# Editing a nanobody against a bacterial Fido domain-containing protein

The target, a bacterial Fido domain-containing protein: MIKNITVREIEYIAEKLAQEFFLINEYVADISSRPADVLEHCLSEAFQAIEKKFIYPDLLSRAGIFFYLMIKKSPFECCNKRIAVTTLLAFLFANNKWLMVDPRKLLRFSRWVGDSLPEFKEEVVMATEKFLRKHTVNLEG

The starting nanobody, numbered sequentially along its chain: QVQLQESGGGLVQPGGSLRLSCAASGSVSDIIYQGWYRQPPGKQREWVATINEDGDTFYADSVKGRFAISRDNAKNTVYLQMNDLKPEDTAVYYCNARAEGRASWGQGTQVTVSS

In silico complex, binder last:
Amino acid sequence: MIKNITVREIEYIAEKLAQEFFLINEYVADISSRPADVLEHCLSEAFQAIEKKFIYPDLLSRAGIFFYLMIKKSPFECCNKRIAVTTLLAFLFANNKWLMVDPRKLLRFSRWVGDSLPEFKEEVVMATEKFLRKHTVNLEG
Amino acid sequence: QVQLQESGGGLVQPGGSLRLSCAASGSVSDIIYQGWYRQPPGKQREWVATINEDGDTFYADSVKGRFAISRDNAKNTVYLQMNDLKPEDTAVYYCNARAEGRASWGQGTQVTVSS
Repeated sequence: MIKNITVREIEYIAEKLAQEFFLINEYVADISSRPADVLEHCLSEAFQAIEKKFIYPDLLSRAGIFFYLMIKKSPFECCNKRIAVTTLLAFLFANNKWLMVDPRKLLRFSRWVGDSLPEFKEEVVMATEKFLRKHTVNLEG
Repeated sequence: QVQLQESGGGLVQPGGSLRLSCAASGSVSDIIYQGWYRQPPGKQREWVATINEDGDTFYADSVKGRFAISRDNAKNTVYLQMNDLKPEDTAVYYCNARAEGRASWGQGTQVTVSS
């Protein structure tokens, strides 16, 4: 039922964002470079199933932990907040959902997640899920 | 810059209540999240409660149903009402305010729950 975003899709998005930044900046930034296995770990935790049940079983709980991990684990050399936002939107879109929120509010929220201390993960994941539930709409609307 | 001043801590018996206050001054219009955190003796600081810019509230499981966070925007003050206090609630309580890109912490107020 839920269509999970894949490593390949996330890497494609990072590559496209790198092309966009190059055009804006006029200097090459290697936004698509990443340490080995960090991205795979983010997805394995967010999409983990035990005894045939997902740990995060509904779309928005899964999207929330995914977004948190993409920001905090920083699987890319740079621009992890922008990659996290764009891949979050792609993940929701693949499931017929979209975020309807002021871009400035989304940016402030993303920075809050990024600035959070790791020991406060419970707070930030709970707040992220609520943010998504408040602002997510169905695409047929 | 935002400065935070906690008050309301003290000694209370188990089952008792306290209300903590956190007054904010300075660049208060930039604040988007405010919360309470605590550090029990010999332990790491842990999250207690948060109120966001829309007024939504969130609680750690250990305090849910017993503690209530609220905000008075006219006074730039955030409160933590703590009911049914238990010895494990003994800690230094810190308030925190987040503006875009910056966090400010108070100096802490001691809460001791002991018979």

All structures and binding effects here come from computation rather than measurement.

Step 1. The edits are p.Tyr33Phe/p.Glu100Tyr. The binder's Tyr33, in CDR1, lies against the target's Phe109 and Trp112, while Glu100, in CDR3, forms a salt bridge with the target's Arg111. Introducing the pair is predicted to lower affinity sharply. No reliable binding arrangement emerges, so the lost hydroxyl and the lost charge cannot be judged separately. The starting sequence remains the working design.

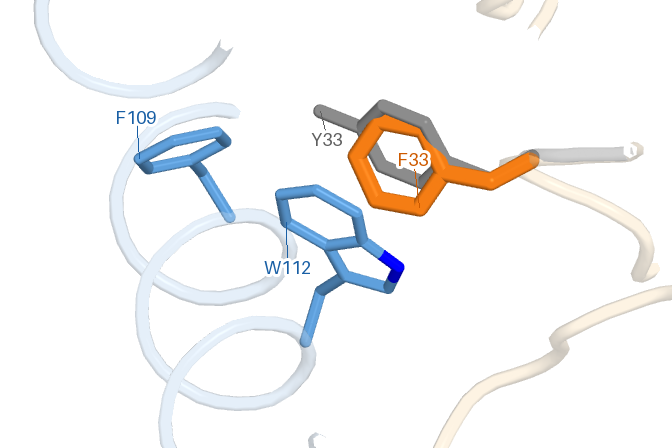
Position 33 after p.Tyr33Phe, overlaid on the earlier pose near target Phe109 and Trp112, with the old side chain gray, the new one orange and target residues blue. Dashes in these pictures mark polar contacts in a single prediction; only those that persist from model to model count as bonds in the text.

Step 2. Next is p.Phe58Ile, in CDR2, where the ring rests on the target's helical Met126, Ala127 and Lys130. The variant behaves as an improved binder in the prediction and becomes the working design. Ile58 keeps all three partners and adds target Glu123, although binder Glu100 packs less against Arg111. A branched aliphatic chain probably fits this helix surface better than a flat ring.

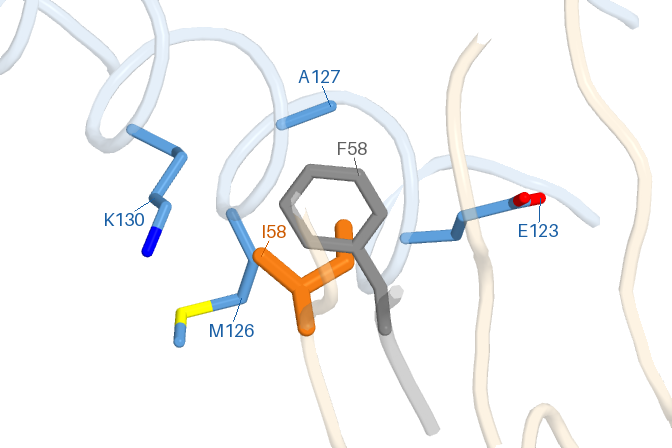
The p.Phe58Ile edit beside target Glu123, Met126, Ala127 and Lys130.

Step 3. The edit p.Ile58Val shortens the side chain that now touches target Glu123, Met126, Ala127 and Lys130. This variant loses a great deal of predicted affinity, and Ile58 stays. Its placement on the target is uncertain. Valine is only one carbon smaller, which suggests that the patch needs a certain reach as well as hydrophobicity.

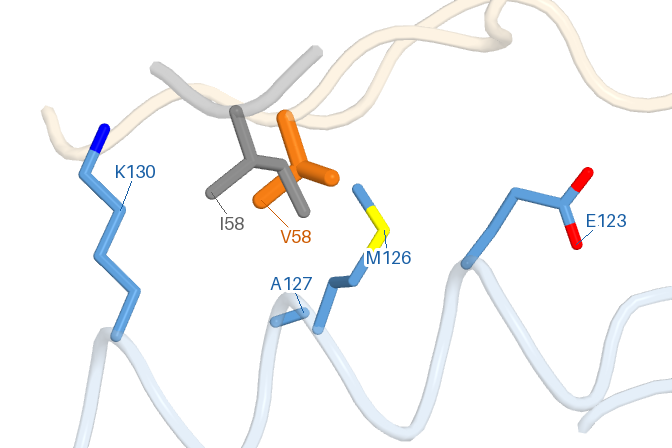
The p.Ile58Val edit with target Glu123, Met126, Ala127 and Lys130.

Step 4. In p.Ile32Tyr/p.Glu100Asp, CDR1's Ile32 starts out against target Arg108, and Glu100 is paired with target Arg111. The predicted binding outlook is positive, and both edits enter the working design. Tyr32 touches Trp112 as well as Arg108, while the shorter Asp100 has no lasting partner. An aromatic ring suits both arginine and tryptophan neighbors and may outweigh the lost salt bridge, though neither edit is tested alone.

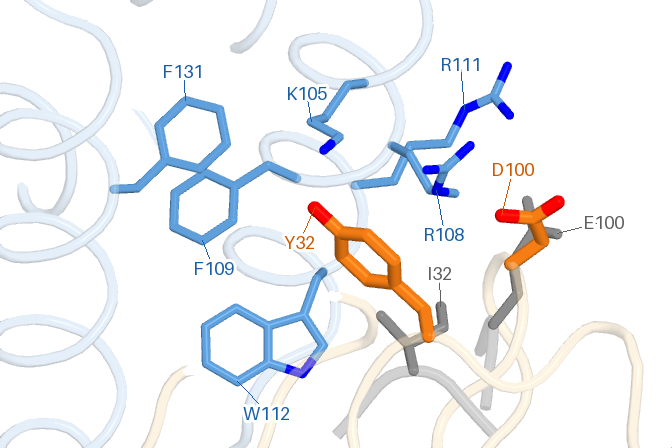
The p.Ile32Tyr/p.Glu100Asp edits near target Arg108, Arg111 and Trp112.

Step 5. The pair p.Thr50Arg/p.Ile58Trp enlarges two CDR2 residues. Thr50 hydrogen-bonds to target Glu123, and Ile58 covers the patch from Glu123 to Lys130. The variant is expected to lose much of its affinity and is set aside. It finds no convincing fit. Arginine could in principle pair with Glu123, but either bulky newcomer may crowd the helix.

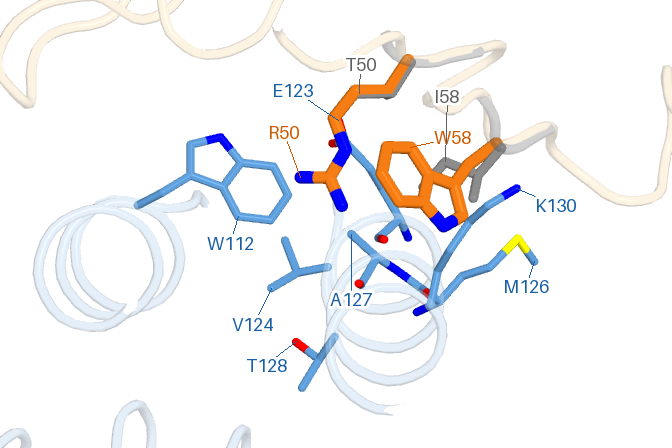
The p.Thr50Arg/p.Ile58Trp edits overlaid on the earlier pose, near target Glu123, Met126, Ala127 and Lys130.

Step 6. With p.Thr50Lys/p.Thr57Asp, the binder changes Thr50, the partner of target Glu123, and CDR2's Thr57, whose backbone hydrogen-bonds to target Lys130. The computed effect on binding is strongly detrimental, and both threonines stay. The binder shifts, leaving Lys50 grazing target Asp115 and Asp57 without a stable contact. Binder Tyr32 picks up Arg111 and Asp115, but Tyr33 leaves Phe109, and framework Tyr37 loses Phe120 and its hydrogen bond to Glu123. Complementary charges apparently cannot replace the original close fit.

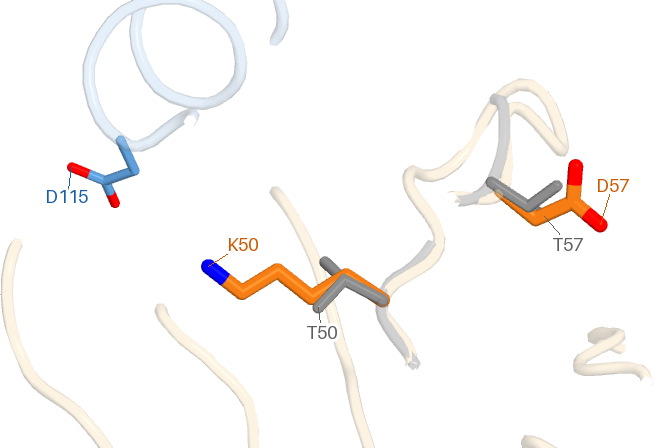
The p.Thr50Lys/p.Thr57Asp edits near target Asp115, with the old binder overlaid on the new pose.

Step 7. The edit p.Gly101Tyr adds a ring to CDR3 where glycine only brushes target Asp115. Introducing it keeps predicted affinity about level, so the working design retains glycine. Tyr101 lies against target Arg111 and hydrogen-bonds to it. These new contacts do not explain why there is no gain.

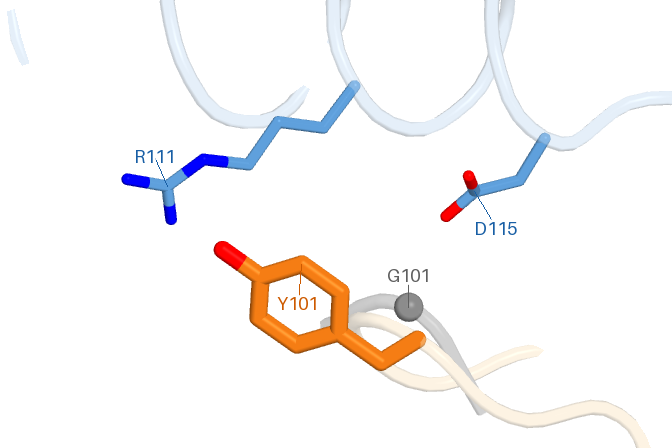
The p.Gly101Tyr edit beside target Arg111 and Asp115.

Step 8. In p.Tyr32Trp/p.Arg98Asn, Tyr32 begins on target Arg108 and Trp112, and CDR3's Arg98 also leans on Trp112. The variant is modelled as roughly equivalent to the working design and is not adopted. Trp32 keeps Arg108 and trades Trp112 for Lys105, while Asn98 still reaches Trp112. Position 32 seems to accept a larger ring, and a positive charge at 98 looks dispensable in this combination.

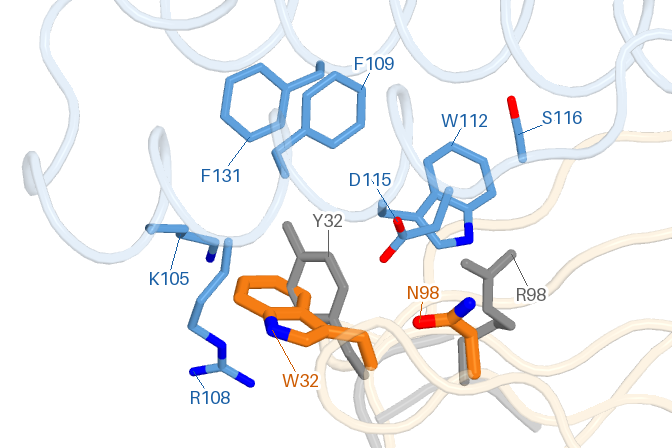
The p.Tyr32Trp/p.Arg98Asn edits near target Lys105, Arg108 and Trp112.

Step 9. The pair p.Tyr32Gln/p.Tyr33Gly removes both CDR1 rings, which together cover target Arg108, Phe109 and Trp112. The variant loses heavily in predicted affinity and is dropped. No dependable complex forms in the model. Lost packing is a plausible cause, and glycine may also loosen the loop.

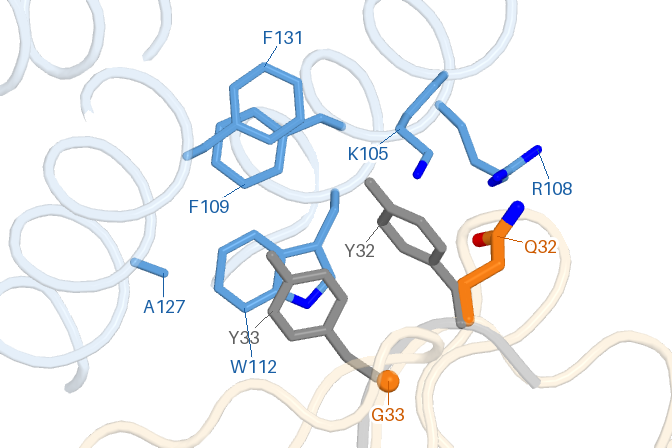
The p.Tyr32Gln/p.Tyr33Gly edits overlaid on the earlier pose, near target Arg108, Phe109 and Trp112.

Step 10. The edits p.Tyr32Val/p.Asp100Glu replace the ring on target Arg108 and Trp112 and lengthen an aspartate with no regular partner. The predicted outlook is strongly negative, and the working design stands. Glu100 regains its salt bridge with Arg111, but Val32 hardly reaches Arg108. Since earlier designs tolerate Glu100, the lost packing at 32 is the likelier cause.

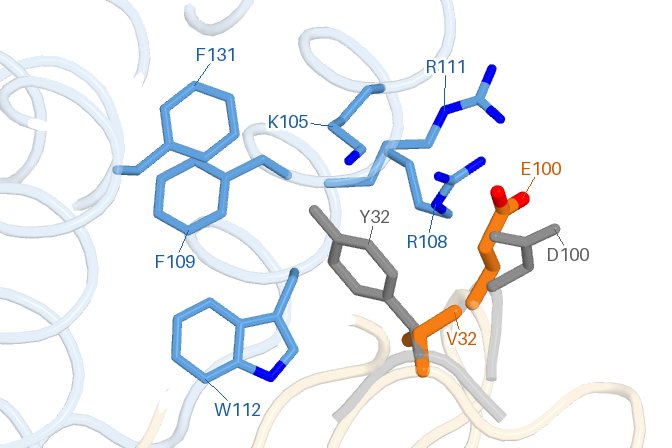
The p.Tyr32Val/p.Asp100Glu edits near target Arg108, Arg111 and Trp112.

Step 11. The edit p.Thr57Ser trims a methyl group from the residue whose backbone bonds to target Lys130. The variant is expected to match the working design's affinity, and Thr57 stays. Ser57 makes the same bond, and framework Trp47 gains contact with target Phe120. A bond made through the backbone presumably has little need of that methyl.

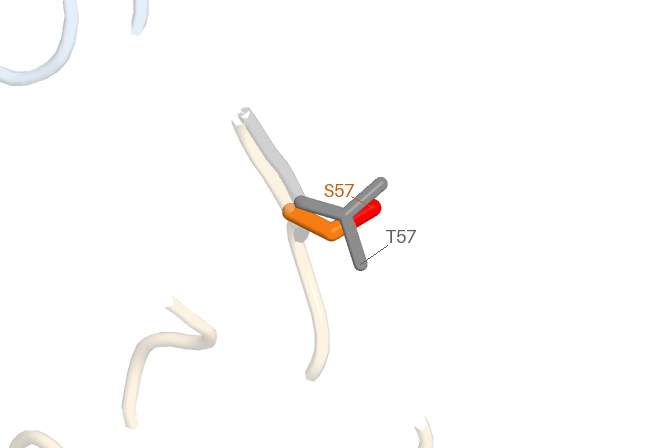
The p.Thr57Ser edit, with no target residue close enough to be drawn.

Step 12. In p.Tyr32Phe/p.Tyr59His, Tyr32 sits on target Arg108 and Trp112, while CDR2's Tyr59 only skims target Met126. The computed effect is about neutral, so neither edit is kept. Both new residues preserve those contacts, and binder Asp61 adds a backbone hydrogen bond to target Glu122. At 32, the ring seems to matter more than its hydroxyl.

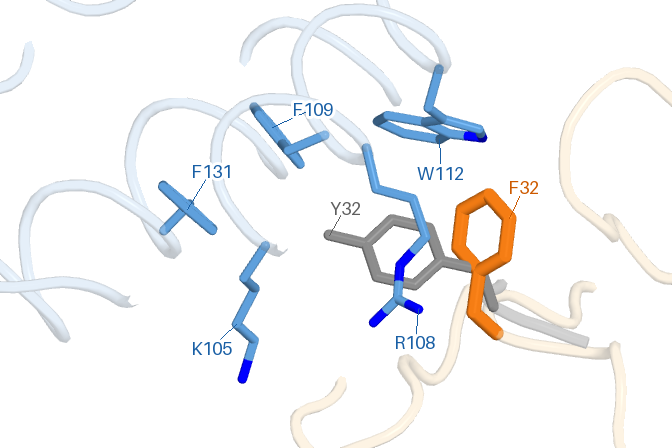
The p.Tyr32Phe edit near target Arg108, Phe109 and Trp112.

Step 13. The pair p.Tyr32Phe/p.Tyr33Arg changes both tyrosines facing target Arg108, Phe109 and Trp112. Introducing it lowers predicted affinity steeply, and it is discarded. The binder has no well-defined position. Because Phe32 is tolerated in step 12, suspicion falls on Arg33.

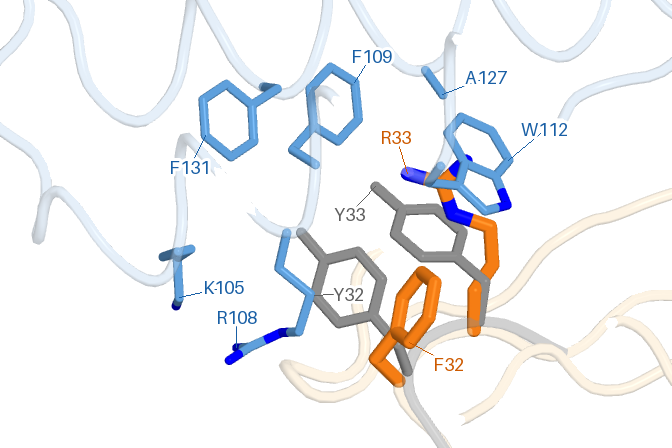
The p.Tyr32Phe/p.Tyr33Arg edits overlaid on the earlier pose, near target Arg108, Phe109 and Trp112.

Step 14. In p.Asp54Tyr/p.Tyr59Asn, CDR2's Asp54 starts with salt bridges to target Lys105 and Lys134, and Tyr59 lightly touches Met126. The variant is predicted to be a severely compromised binder and is not kept. No trustworthy arrangement appears. Removing the charge between the lysines is the more obvious explanation, though Asn59 may contribute.

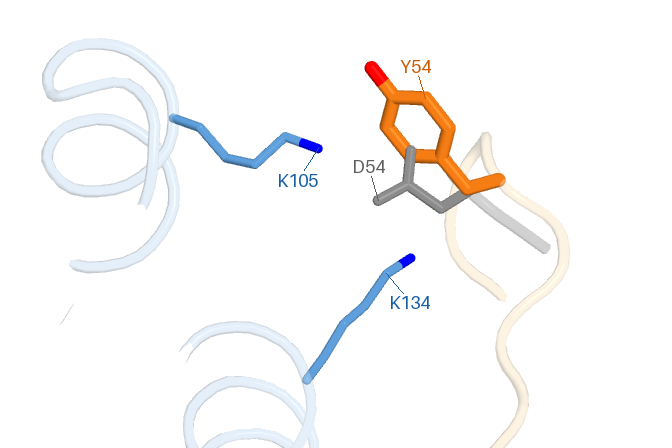
The p.Asp54Tyr edit overlaid on the earlier pose, near target Lys105 and Lys134.

Step 15. Now p.Tyr33Arg comes alone, replacing the ring against target Phe109 and Trp112. The variant loses much of its predicted affinity, and Tyr33 stays. Again the model cannot place the binder with confidence, so this edit is enough to account for step 13. A long, charged side chain is probably hard to bury on this aromatic patch, close to the target's own basic residues.

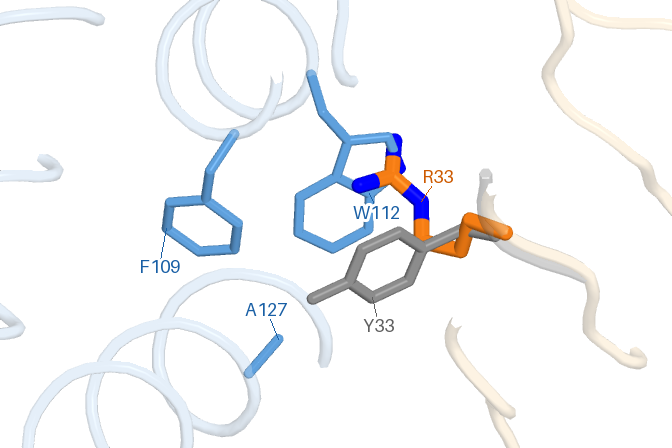
The p.Tyr33Arg edit overlaid on the earlier pose, near target Phe109, Trp112 and Ala127.

Step 16. The edits p.Asp56Tyr/p.Arg98Met replace a CDR2 aspartate paired with target Lys134 and the arginine resting on target Trp112. The predicted outlook is very poor, and the working design is unchanged. The binder docks differently, with Tyr56 on Trp112, Ala127 and Lys130, and Met98 only just reaching Asp115. Losing the salt bridge may release the original orientation, but the two effects cannot be separated.

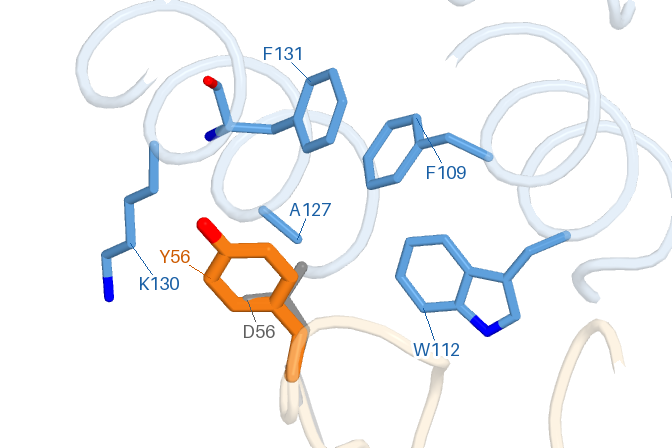
The p.Asp56Tyr edit near target Trp112, Ala127 and Lys130, with the old binder overlaid on the new pose.

Step 17. The edit p.Tyr33Ile puts a branched chain in place of the ring on target Phe109 and Trp112. The variant is expected to lose affinity and is passed over. Ile33 holds Trp112 but not Phe109, and binder Thr57 loses its backbone bond to Lys130. Isoleucine may seat the binder less well, with nothing to make up for those losses.

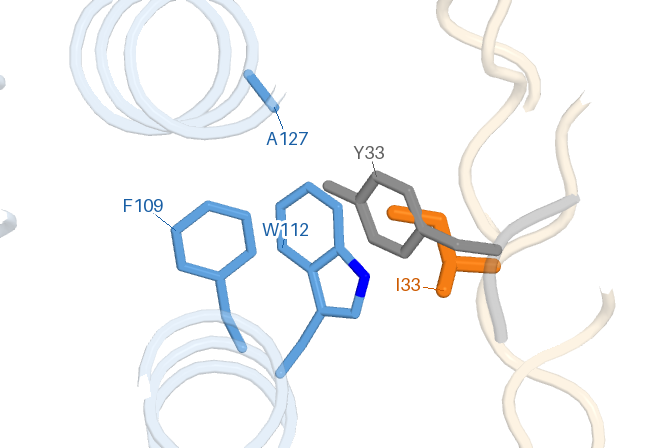
The p.Tyr33Ile edit beside target Phe109, Trp112 and Ala127.

Step 18. In p.Tyr33Ala/p.Arg98Tyr, both old residues touch target Trp112, and Tyr33 also touches Phe109. The computed effect on binding is favorable, and both edits join the working design. Ala33 retains only Trp112, while Tyr98 lies against Trp112 and Asp115 and hydrogen-bonds to the latter. Binder Tyr32 now reaches Phe109. Alanine may make room for the rings at 32 and 98, but neither edit can be credited alone.

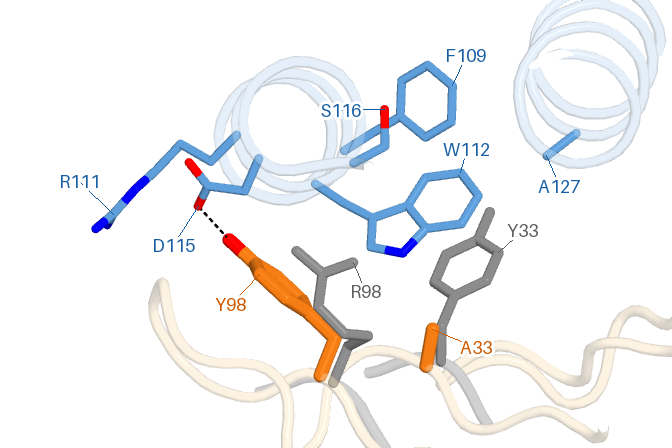
The p.Tyr33Ala/p.Arg98Tyr edits near target Phe109, Trp112 and Asp115.

The best design overall carries p.Ile32Tyr/p.Tyr33Ala/p.Phe58Ile/p.Arg98Tyr/p.Glu100Asp. It has a confidently modelled interface and is predicted to bind far better than the start.

Its sequence: QVQLQESGGGLVQPGGSLRLSCAASGSVSDIYAQGWYRQPPGKQREWVATINEDGDTIYADSVKGRFAISRDNAKNTVYLQMNDLKPEDTAVYYCNAYADGRASWGQGTQVTVSS

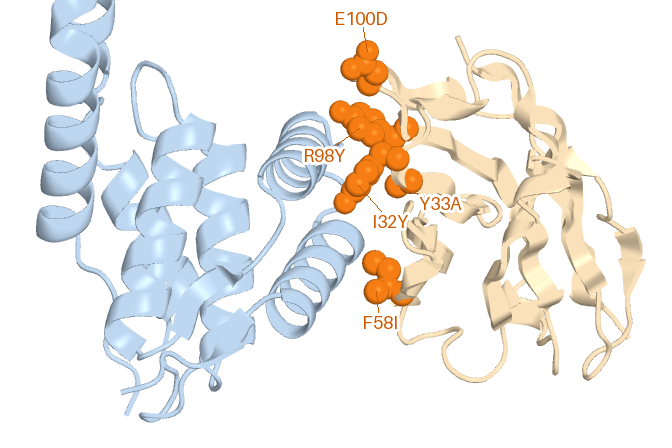
The whole final complex, with the target pale blue, the binder pale orange and side chains that differ from the start as orange spheres.

For this target, the predictions favor aromatic cover over its Arg108, Phe109 and Trp112. Binder position 32 does best with a ring, and Tyr, Phe and Trp all appear workable. Position 33 works as tyrosine, or as alanine alongside Tyr98, which also bonds to target Asp115. Position 58 favors isoleucine against target Glu123, Met126 and Ala127, next to a compact, polar Thr50 that joins Tyr37 in hydrogen-bonding to Glu123.

The favored designs also keep the binder's acidic Glu53, Asp54 and Asp56 facing target Lys105, Arg108 and Lys134. Framework Tyr37, Arg45 and Trp105 cover target Phe120, and Trp47 lies on Glu122, Glu123 and Met126, although these binder residues are never varied.

The predictions argue against arginine or isoleucine at 33 and valine at 58. With less certainty, since the edits come in pairs, they also disfavor valine or glutamine at 32, long basic residues at 50, tryptophan at 58 and tyrosine in place of either CDR2 aspartate. Contacts with target Arg111 appear optional.